User: The target is a bacterial muconolactone isomerase domain-containing protein: MIFLVVSSPALHRPSEVIEQRKKFWPWAQKQKDSGLAKEFYARTGRGGVGIFDVDSNETLHRLLNEWSEIMPATFEIFPLLDTAQITAFLGSND

The starting nanobody, numbered sequentially, is: DVQLQESGGGLVQAGGSLRLSCAASGSTSNIYERGWWRQAPGKEREFVARINKGGSTYLADSVKGRFTISIDSAENTLALQMNRLKPEDTAVYYCFATKYREYWGQGTQVTVSS

A model of the two together, with the target as the first chain:
Amino acid sequence: MIFLVVSSPALHRPSEVIEQRKKFWPWAQKQKDSGLAKEFYARTGRGGVGIFDVDSNETLHRLLNEWSEIMPATFEIFPLLDTAQITAFLGSND
Amino acid sequence: DVQLQESGGGLVQAGGSLRLSCAASGSTSNIYERGWWRQAPGKEREFVARINKGGSTYLADSVKGRFTISIDSAENTLALQMNRLKPEDTAVYYCFATKYREYWGQGTQVTVSS
Repeated sequence: MIFLVVSSPALHRPSEVIEQRKKFWPWAQKQKDSGLAKEFYARTGRGGVGIFDVDSNETLHRLLNEWSEIMPATFEIFPLLDTAQITAFLGSND
Repeated sequence: DVQLQESGGGLVQAGGSLRLSCAASGSTSNIYERGWWRQAPGKEREFVARINKGGSTYLADSVKGRFTISIDSAENTLALQMNRLKPEDTAVYYCFATKYREYWGQGTQVTVSS
């Protein structure tokens, strides 16, 4: 299951959370290495974006809690289909 | 509150097989994922395999087709079957389990000689 996750971190001056911001990227790479995530981006201004590929809501919940332990945030979560999935859906006929 | 103990490591010739085991004890309910990472001398830890609560598996490209991950829920034991071993598979293998945090075993040495 693929999810787009958009993070909005708690309001802090960017300089006040530099060490937390540095800790995020090794954590993000670990999730890419294990196949739990496809990509991460920093949002222009502040925040982050992750494309996750997980098999359960519980796994995503754990990952977003881990993310928030590094950098407290709220998340917007959008379930996605890849091109193959949407193409298969559109190709089905009764 | 989860304790993990690896076993089954050792020395094996290239092309051989090993089966690693990881016994879990303590508060083992609600473990969402289990798996293996490995670390060769002078390298960072490398992902090997994971299995989720529903039985779905994910393996690193470097081990696909050679390694199989499984769990015996009755014995609360994770297994890694390693076939067609290569010298590049030489590492300390660490078992992990996740709830709201990650728990790690102490590691077991696997050495593959040519």

Every structure and outcome here is computed, with nothing measured in a lab.

Is N52K+S56E likely to make the binder stickier toward the target?

Model: No, likely less sticky. Both substitutions put charges into CDR2, but neither the starting design nor this mutant docks convincingly, so contacts cannot explain the drop.

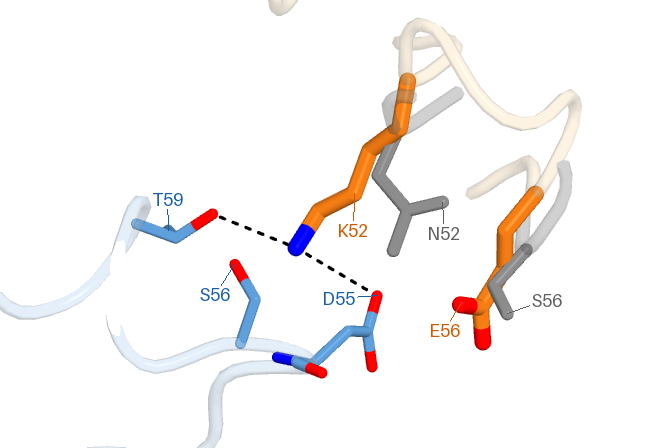
N52K+S56E near target D55, S56 and T59, with old side chains gray, new ones orange and target residues blue. Only one of the repeated predictions is pictured each time, with dashes for its possible hydrogen bonds; a bond that most other predictions lack is treated as absent in the text.

User: How would N52R fare against the starting design?

Model: Likely worse. With a long, positive side chain at binder position 52, the placement remains too uncertain to interpret.

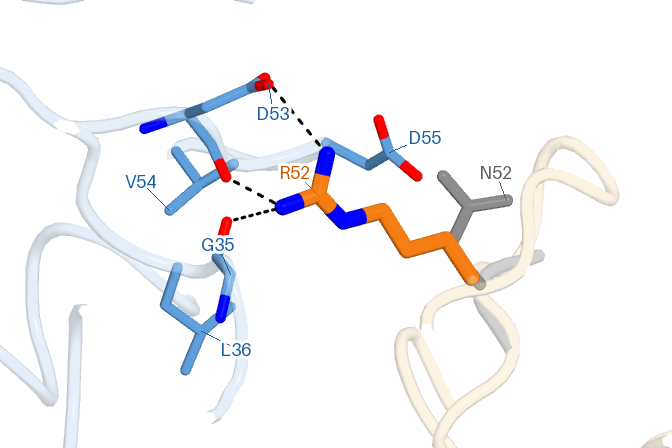
N52R near target L36, D53 and D55, with the old binder laid onto the new pose.

User: Is N52S an upgrade for binding?

Model: Yes, a predicted upgrade. A credible complex emerges, in which the serine rests against target D55 and hydrogen-bonds to it. A small hydroxyl side chain plausibly suits the space beside that carboxylate. This mutant becomes the best design so far.

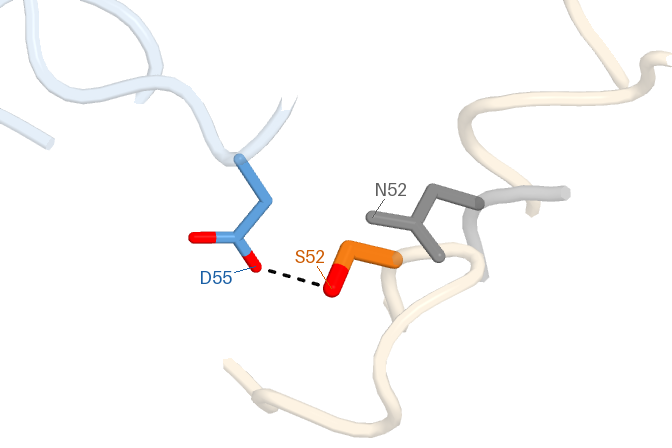
N52S beside target D55.

User: Does E33R improve complementarity at the interface?

Model: No, predicted binding worsens sharply. The CDR1 glutamate grazes target L36, D55 and T59, whereas with arginine the binder has no reliable placement. Either the added bulk or the reversed charge could be responsible.

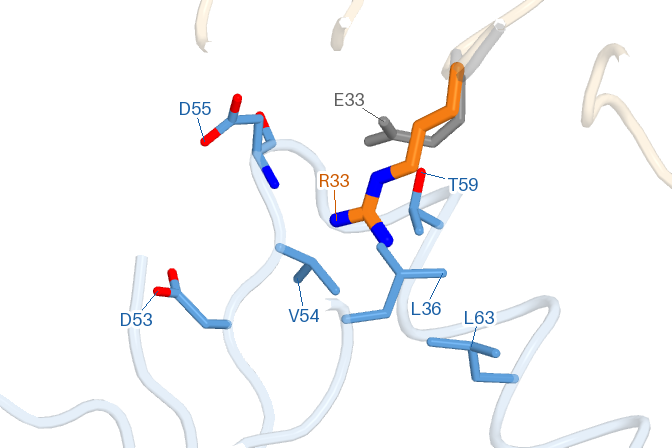
E33R near target L36, D55 and T59, laid onto the earlier design's pose.

User: Should Y100E go into the affinity-maturation round?

Model: Yes, it is predicted to boost binding and is carried forward. Tyrosine and glutamate at this CDR3 position both only brush target R62. A negative charge near that arginine may help, though no salt bridge appears.

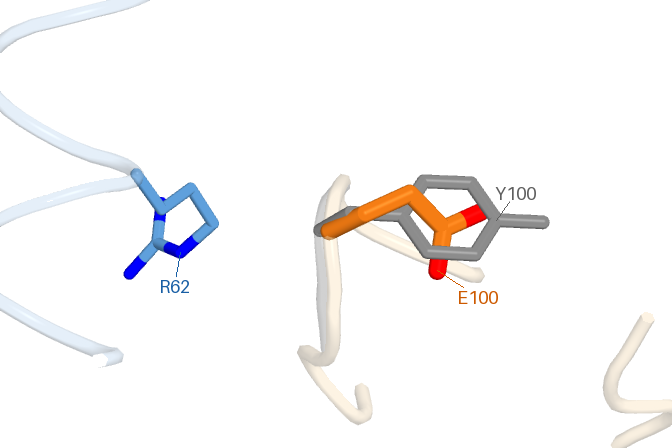
Y100E beside target R62.

User: Is Y58F likely to make the binder stickier?

Model: No, likely unchanged. Either ring lies against target S34 and G35, suggesting that this CDR2 contact has little need of the hydroxyl. The binder keeps Y58.

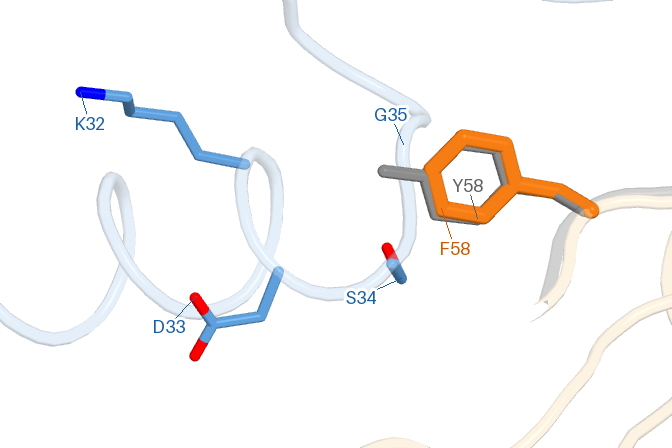
Y58F beside target S34 and G35.

User: How would S52V fare against the best design so far?

Model: Likely far worse. Serine touches and hydrogen-bonds to target D55, while the valine mutant no longer docks convincingly. A branched, nonpolar side chain is probably a poor neighbor for that charged group.

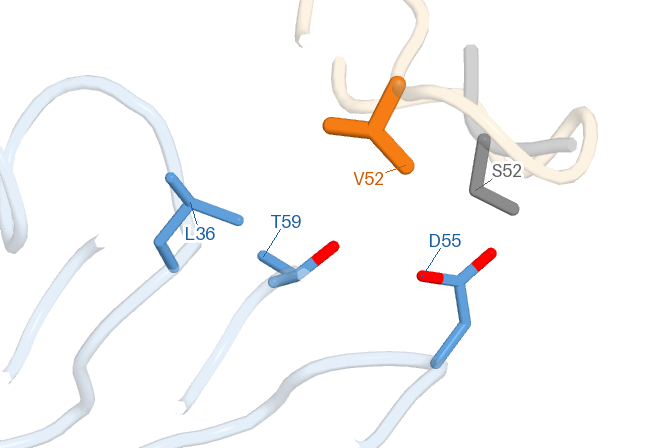
S52V near target L36, D55 and T59.

User: Is R50Y an upgrade?

Model: No, a large predicted downgrade. This CDR2 arginine hydrogen-bonds to the backbone of target S34 and G35 and leans on S34 and L36. Tyrosine leaves the complex uncertain, probably because a rigid phenol cannot match arginine's reach and multiple donors.

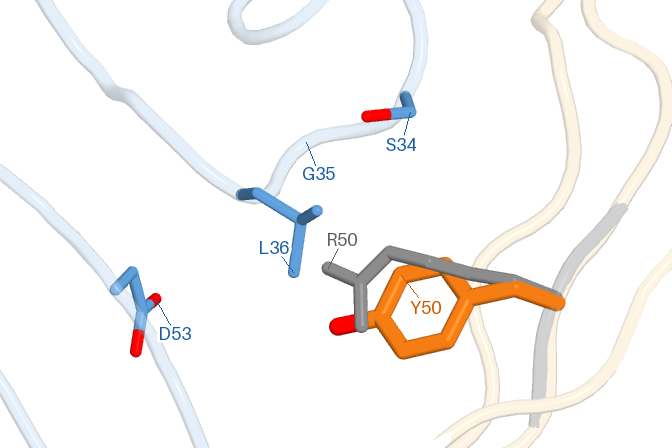
R50Y near target S34, G35 and L36, laid onto the earlier design's pose.

User: Does S56T+F96W improve complementarity?

Model: Yes, predicted binding improves, and both substitutions stay. In CDR2, threonine keeps serine's hydrogen bond to target D55 and also nestles against it. In CDR3, tryptophan just reaches target L36, where phenylalanine had no consistent contact. Binder E33 also settles against L36. The fit seems snugger, but neither substitution can be credited alone.

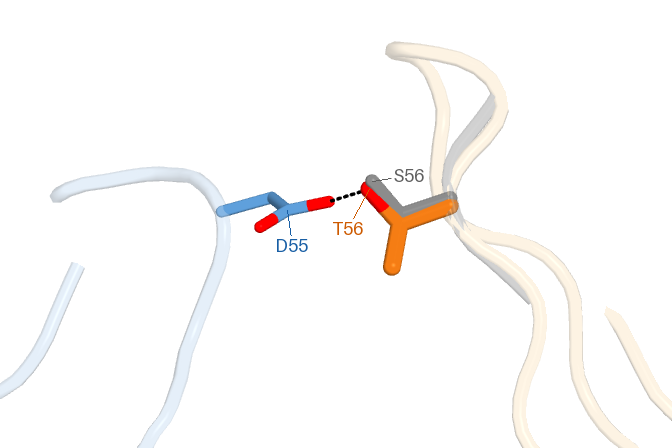
S56T beside target D55.

User: Should E33T go into the maturation round?

Model: No, it is predicted to undermine binding severely. Glutamate lies against target L36, but the shorter threonine only skims T59, and binder T56 loses its hydrogen bond to target D55. Since arginine also fares badly here, glutamate's particular length and charge may both matter.

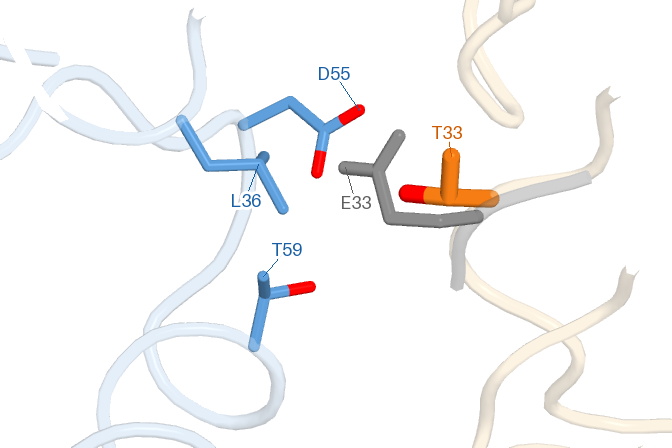
E33T near target L36, D55 and T59.

User: Is E102A likely to make the binder stickier?

Model: No, likely less sticky. This CDR3 glutamate forms a salt bridge with target K30, although it also sits near the like-charged E66. Alanine makes no lasting contact. Losing the bridge apparently outweighs both the relief from repulsion and a new hydrogen bond from binder T98 to target R62.

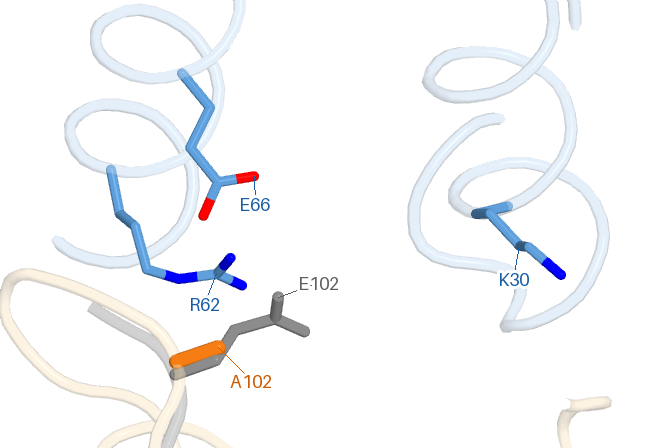
E102A near target K30, R62 and E66.

User: How would Y32M fare against the best design so far?

Model: Likely on par. Methionine rests against target E58 as the CDR1 tyrosine does, so an aromatic ring seems unnecessary. The binder retains Y32.

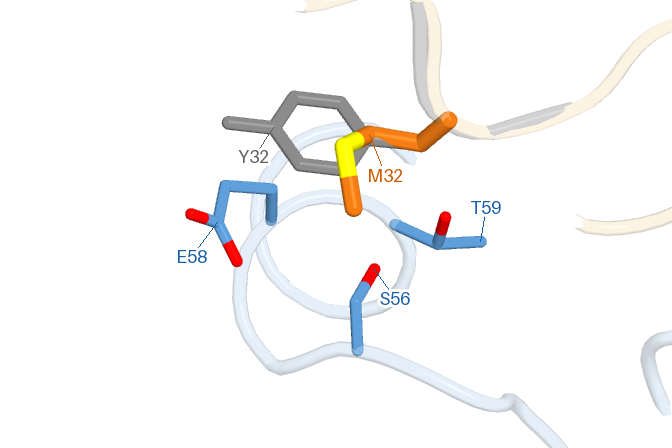
Y32M near target S56, E58 and T59.

User: Is S52D+E102Q an upgrade?

Model: No, a large predicted downgrade. Aspartate still touches target D55, but now sets one negative charge against another, and binder T56 loses its hydrogen bond there. Glutamine trades the salt bridge with target K30 for a hydrogen bond to E66. Binder E33 gains a salt bridge with target R62, evidently too little to compensate. Either substitution could drive the loss.

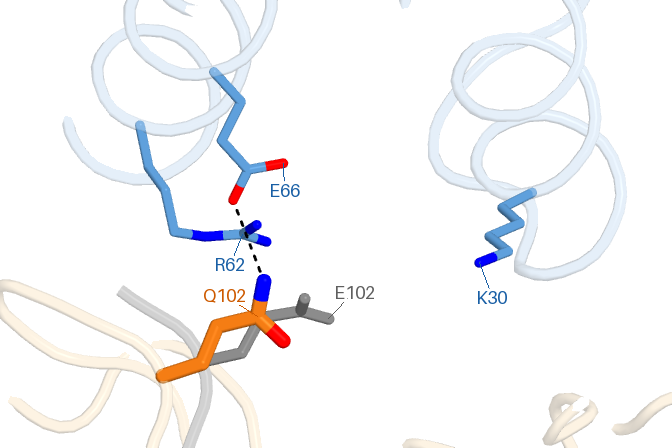
E102Q near target K30, R62 and E66.

User: Does Y32G improve complementarity?

Model: No, predicted binding worsens. Glycine gives up tyrosine's contact with target E58 and only grazes T59. Given that methionine is tolerated, the position probably needs some bulk, though glycine may also loosen the loop.

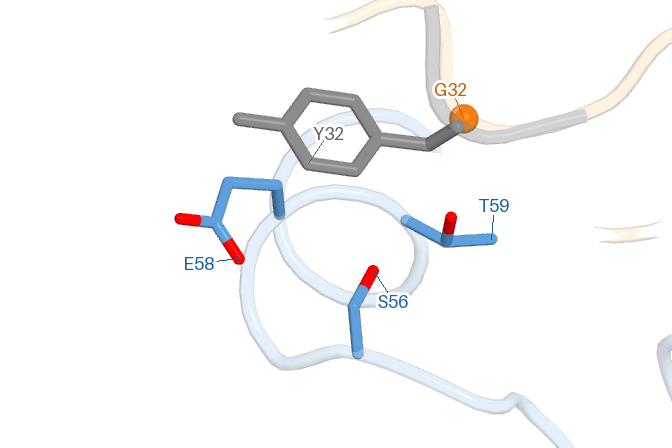
Y32G near target S56, E58 and T59.

User: Should Y32F go into the maturation round?

Model: It is optional, as predicted binding seems unaffected. Phenylalanine covers target E58 much as tyrosine does, again suggesting that size matters more than the hydroxyl. Y32 stays.

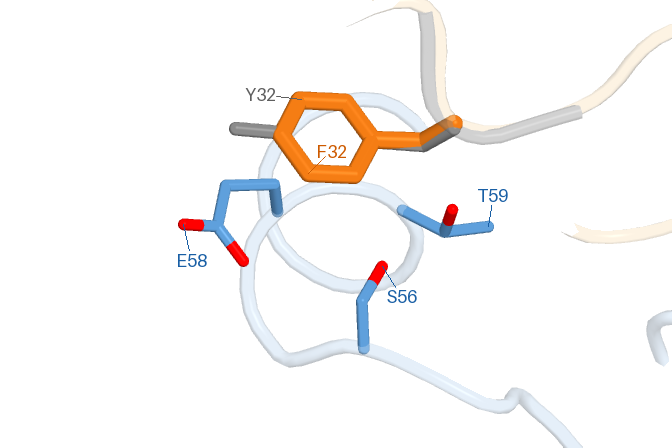
Y32F near target S56, E58 and T59.

User: Is K99W+E102Y likely to make the binder stickier?

Model: No, likely far less sticky. Binder K99 lightly touches target R62, and binder E102 pairs with target K30. With two aromatics in their place in CDR3, no dependable complex is predicted. Removing the salt bridge may contribute, but the two effects cannot be separated.

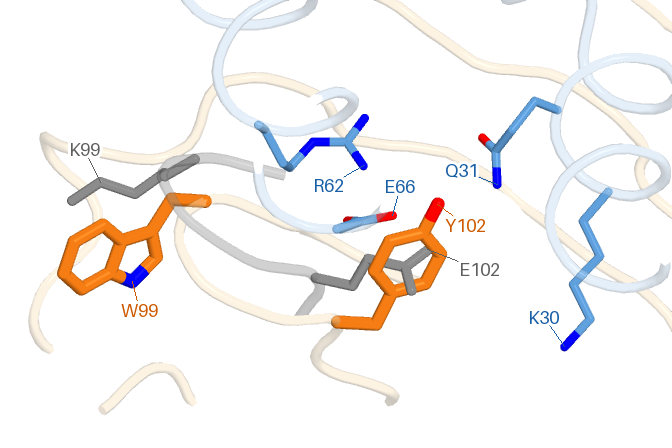
K99W+E102Y near target K30, R62 and E66.

User: How would K99E+R101K fare against the best design so far?

Model: Likely worse. Glutamate at 99 only brushes target R62, as lysine does, while lysine at 101 loses arginine's faint contact with it. New hydrogen bonds link binder E33 to target T59 and binder T98 to target R62, so the contacts do not readily explain the drop. Adding negative charge near R62 is evidently no guarantee of a gain.

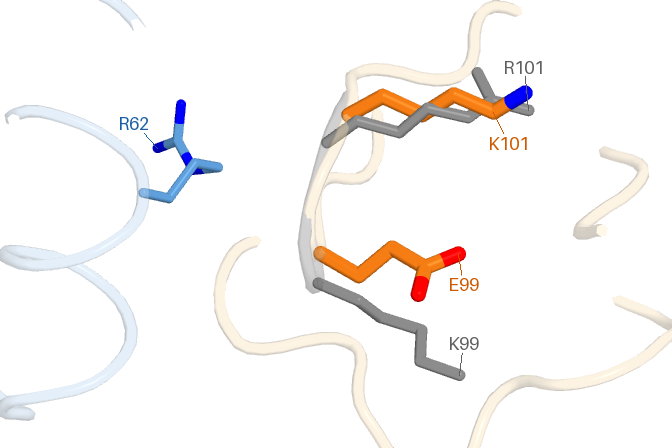
K99E+R101K beside target R62.

User: Is R50A an upgrade?

Model: No, a large predicted downgrade. Alanine cannot supply arginine's hydrogen bonds to the backbone of target S34 and G35 or its reach to L36, and the docking becomes unreliable. With both a small and an aromatic replacement faring badly, arginine looks like an anchor.

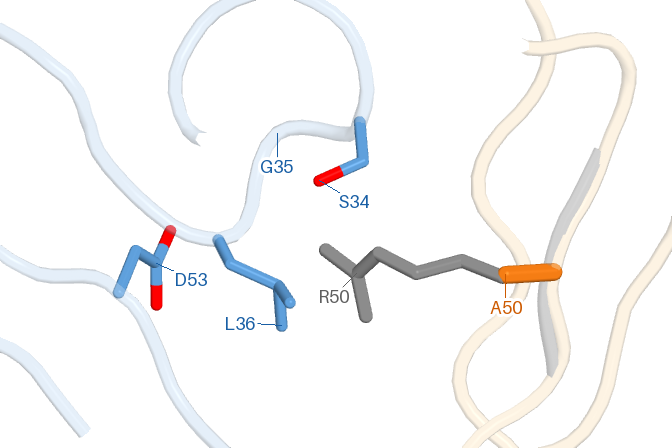
R50A near target S34, G35 and L36, laid onto the earlier design's pose.

User: Which design comes out best overall?

Model: The one carrying N52S+S56T+F96W+Y100E. It has a confidently modelled interface and is predicted to bind far better than the starting design.

Its sequence is: DVQLQESGGGLVQAGGSLRLSCAASGSTSNIYERGWWRQAPGKEREFVARISKGGTTYLADSVKGRFTISIDSAENTLALQMNRLKPEDTAVYYCWATKEREYWGQGTQVTVSS

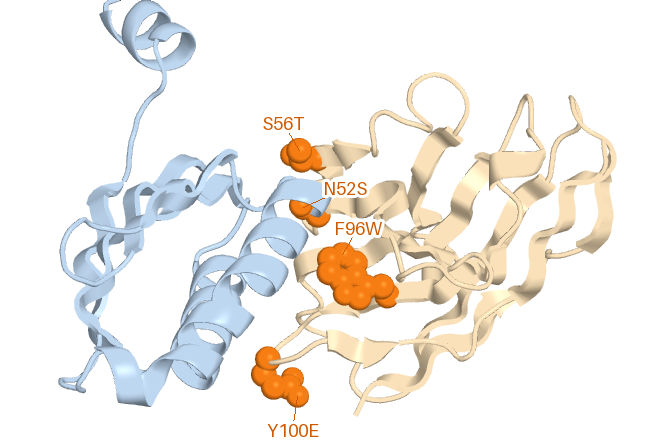
The final complex, with the target pale blue, the binder pale orange and side chains that differ from the start as orange spheres.

User: What does this target want from a binder?

Model: The predictions favor arginine at binder position 50, hydrogen-bonding to the backbone of target S34 and G35, and glutamate at 33, against target L36. Target D55 is best met by small hydroxyl side chains, serine at 52 and threonine at 56, although the gain from T56 is seen only together with W96. In CDR3, they favor glutamate at 102 to pair with target K30, and glutamate over tyrosine at 100, near target R62.

Binder position 32 needs bulk against target E58, from tyrosine, phenylalanine or methionine, and position 58 accepts tyrosine or phenylalanine over target S34 and G35. Binder W37 against target K30, F47 against D33 and S34, and T98 against R62 complete the modelled interface, though no substitution tests them.

The predictions argue against replacing binder R50, E33 or E102, shrinking position 32 to glycine, or putting valine or arginine at 52. Lysine and aspartate at 52 also look unfavorable, but each appears only alongside a second substitution.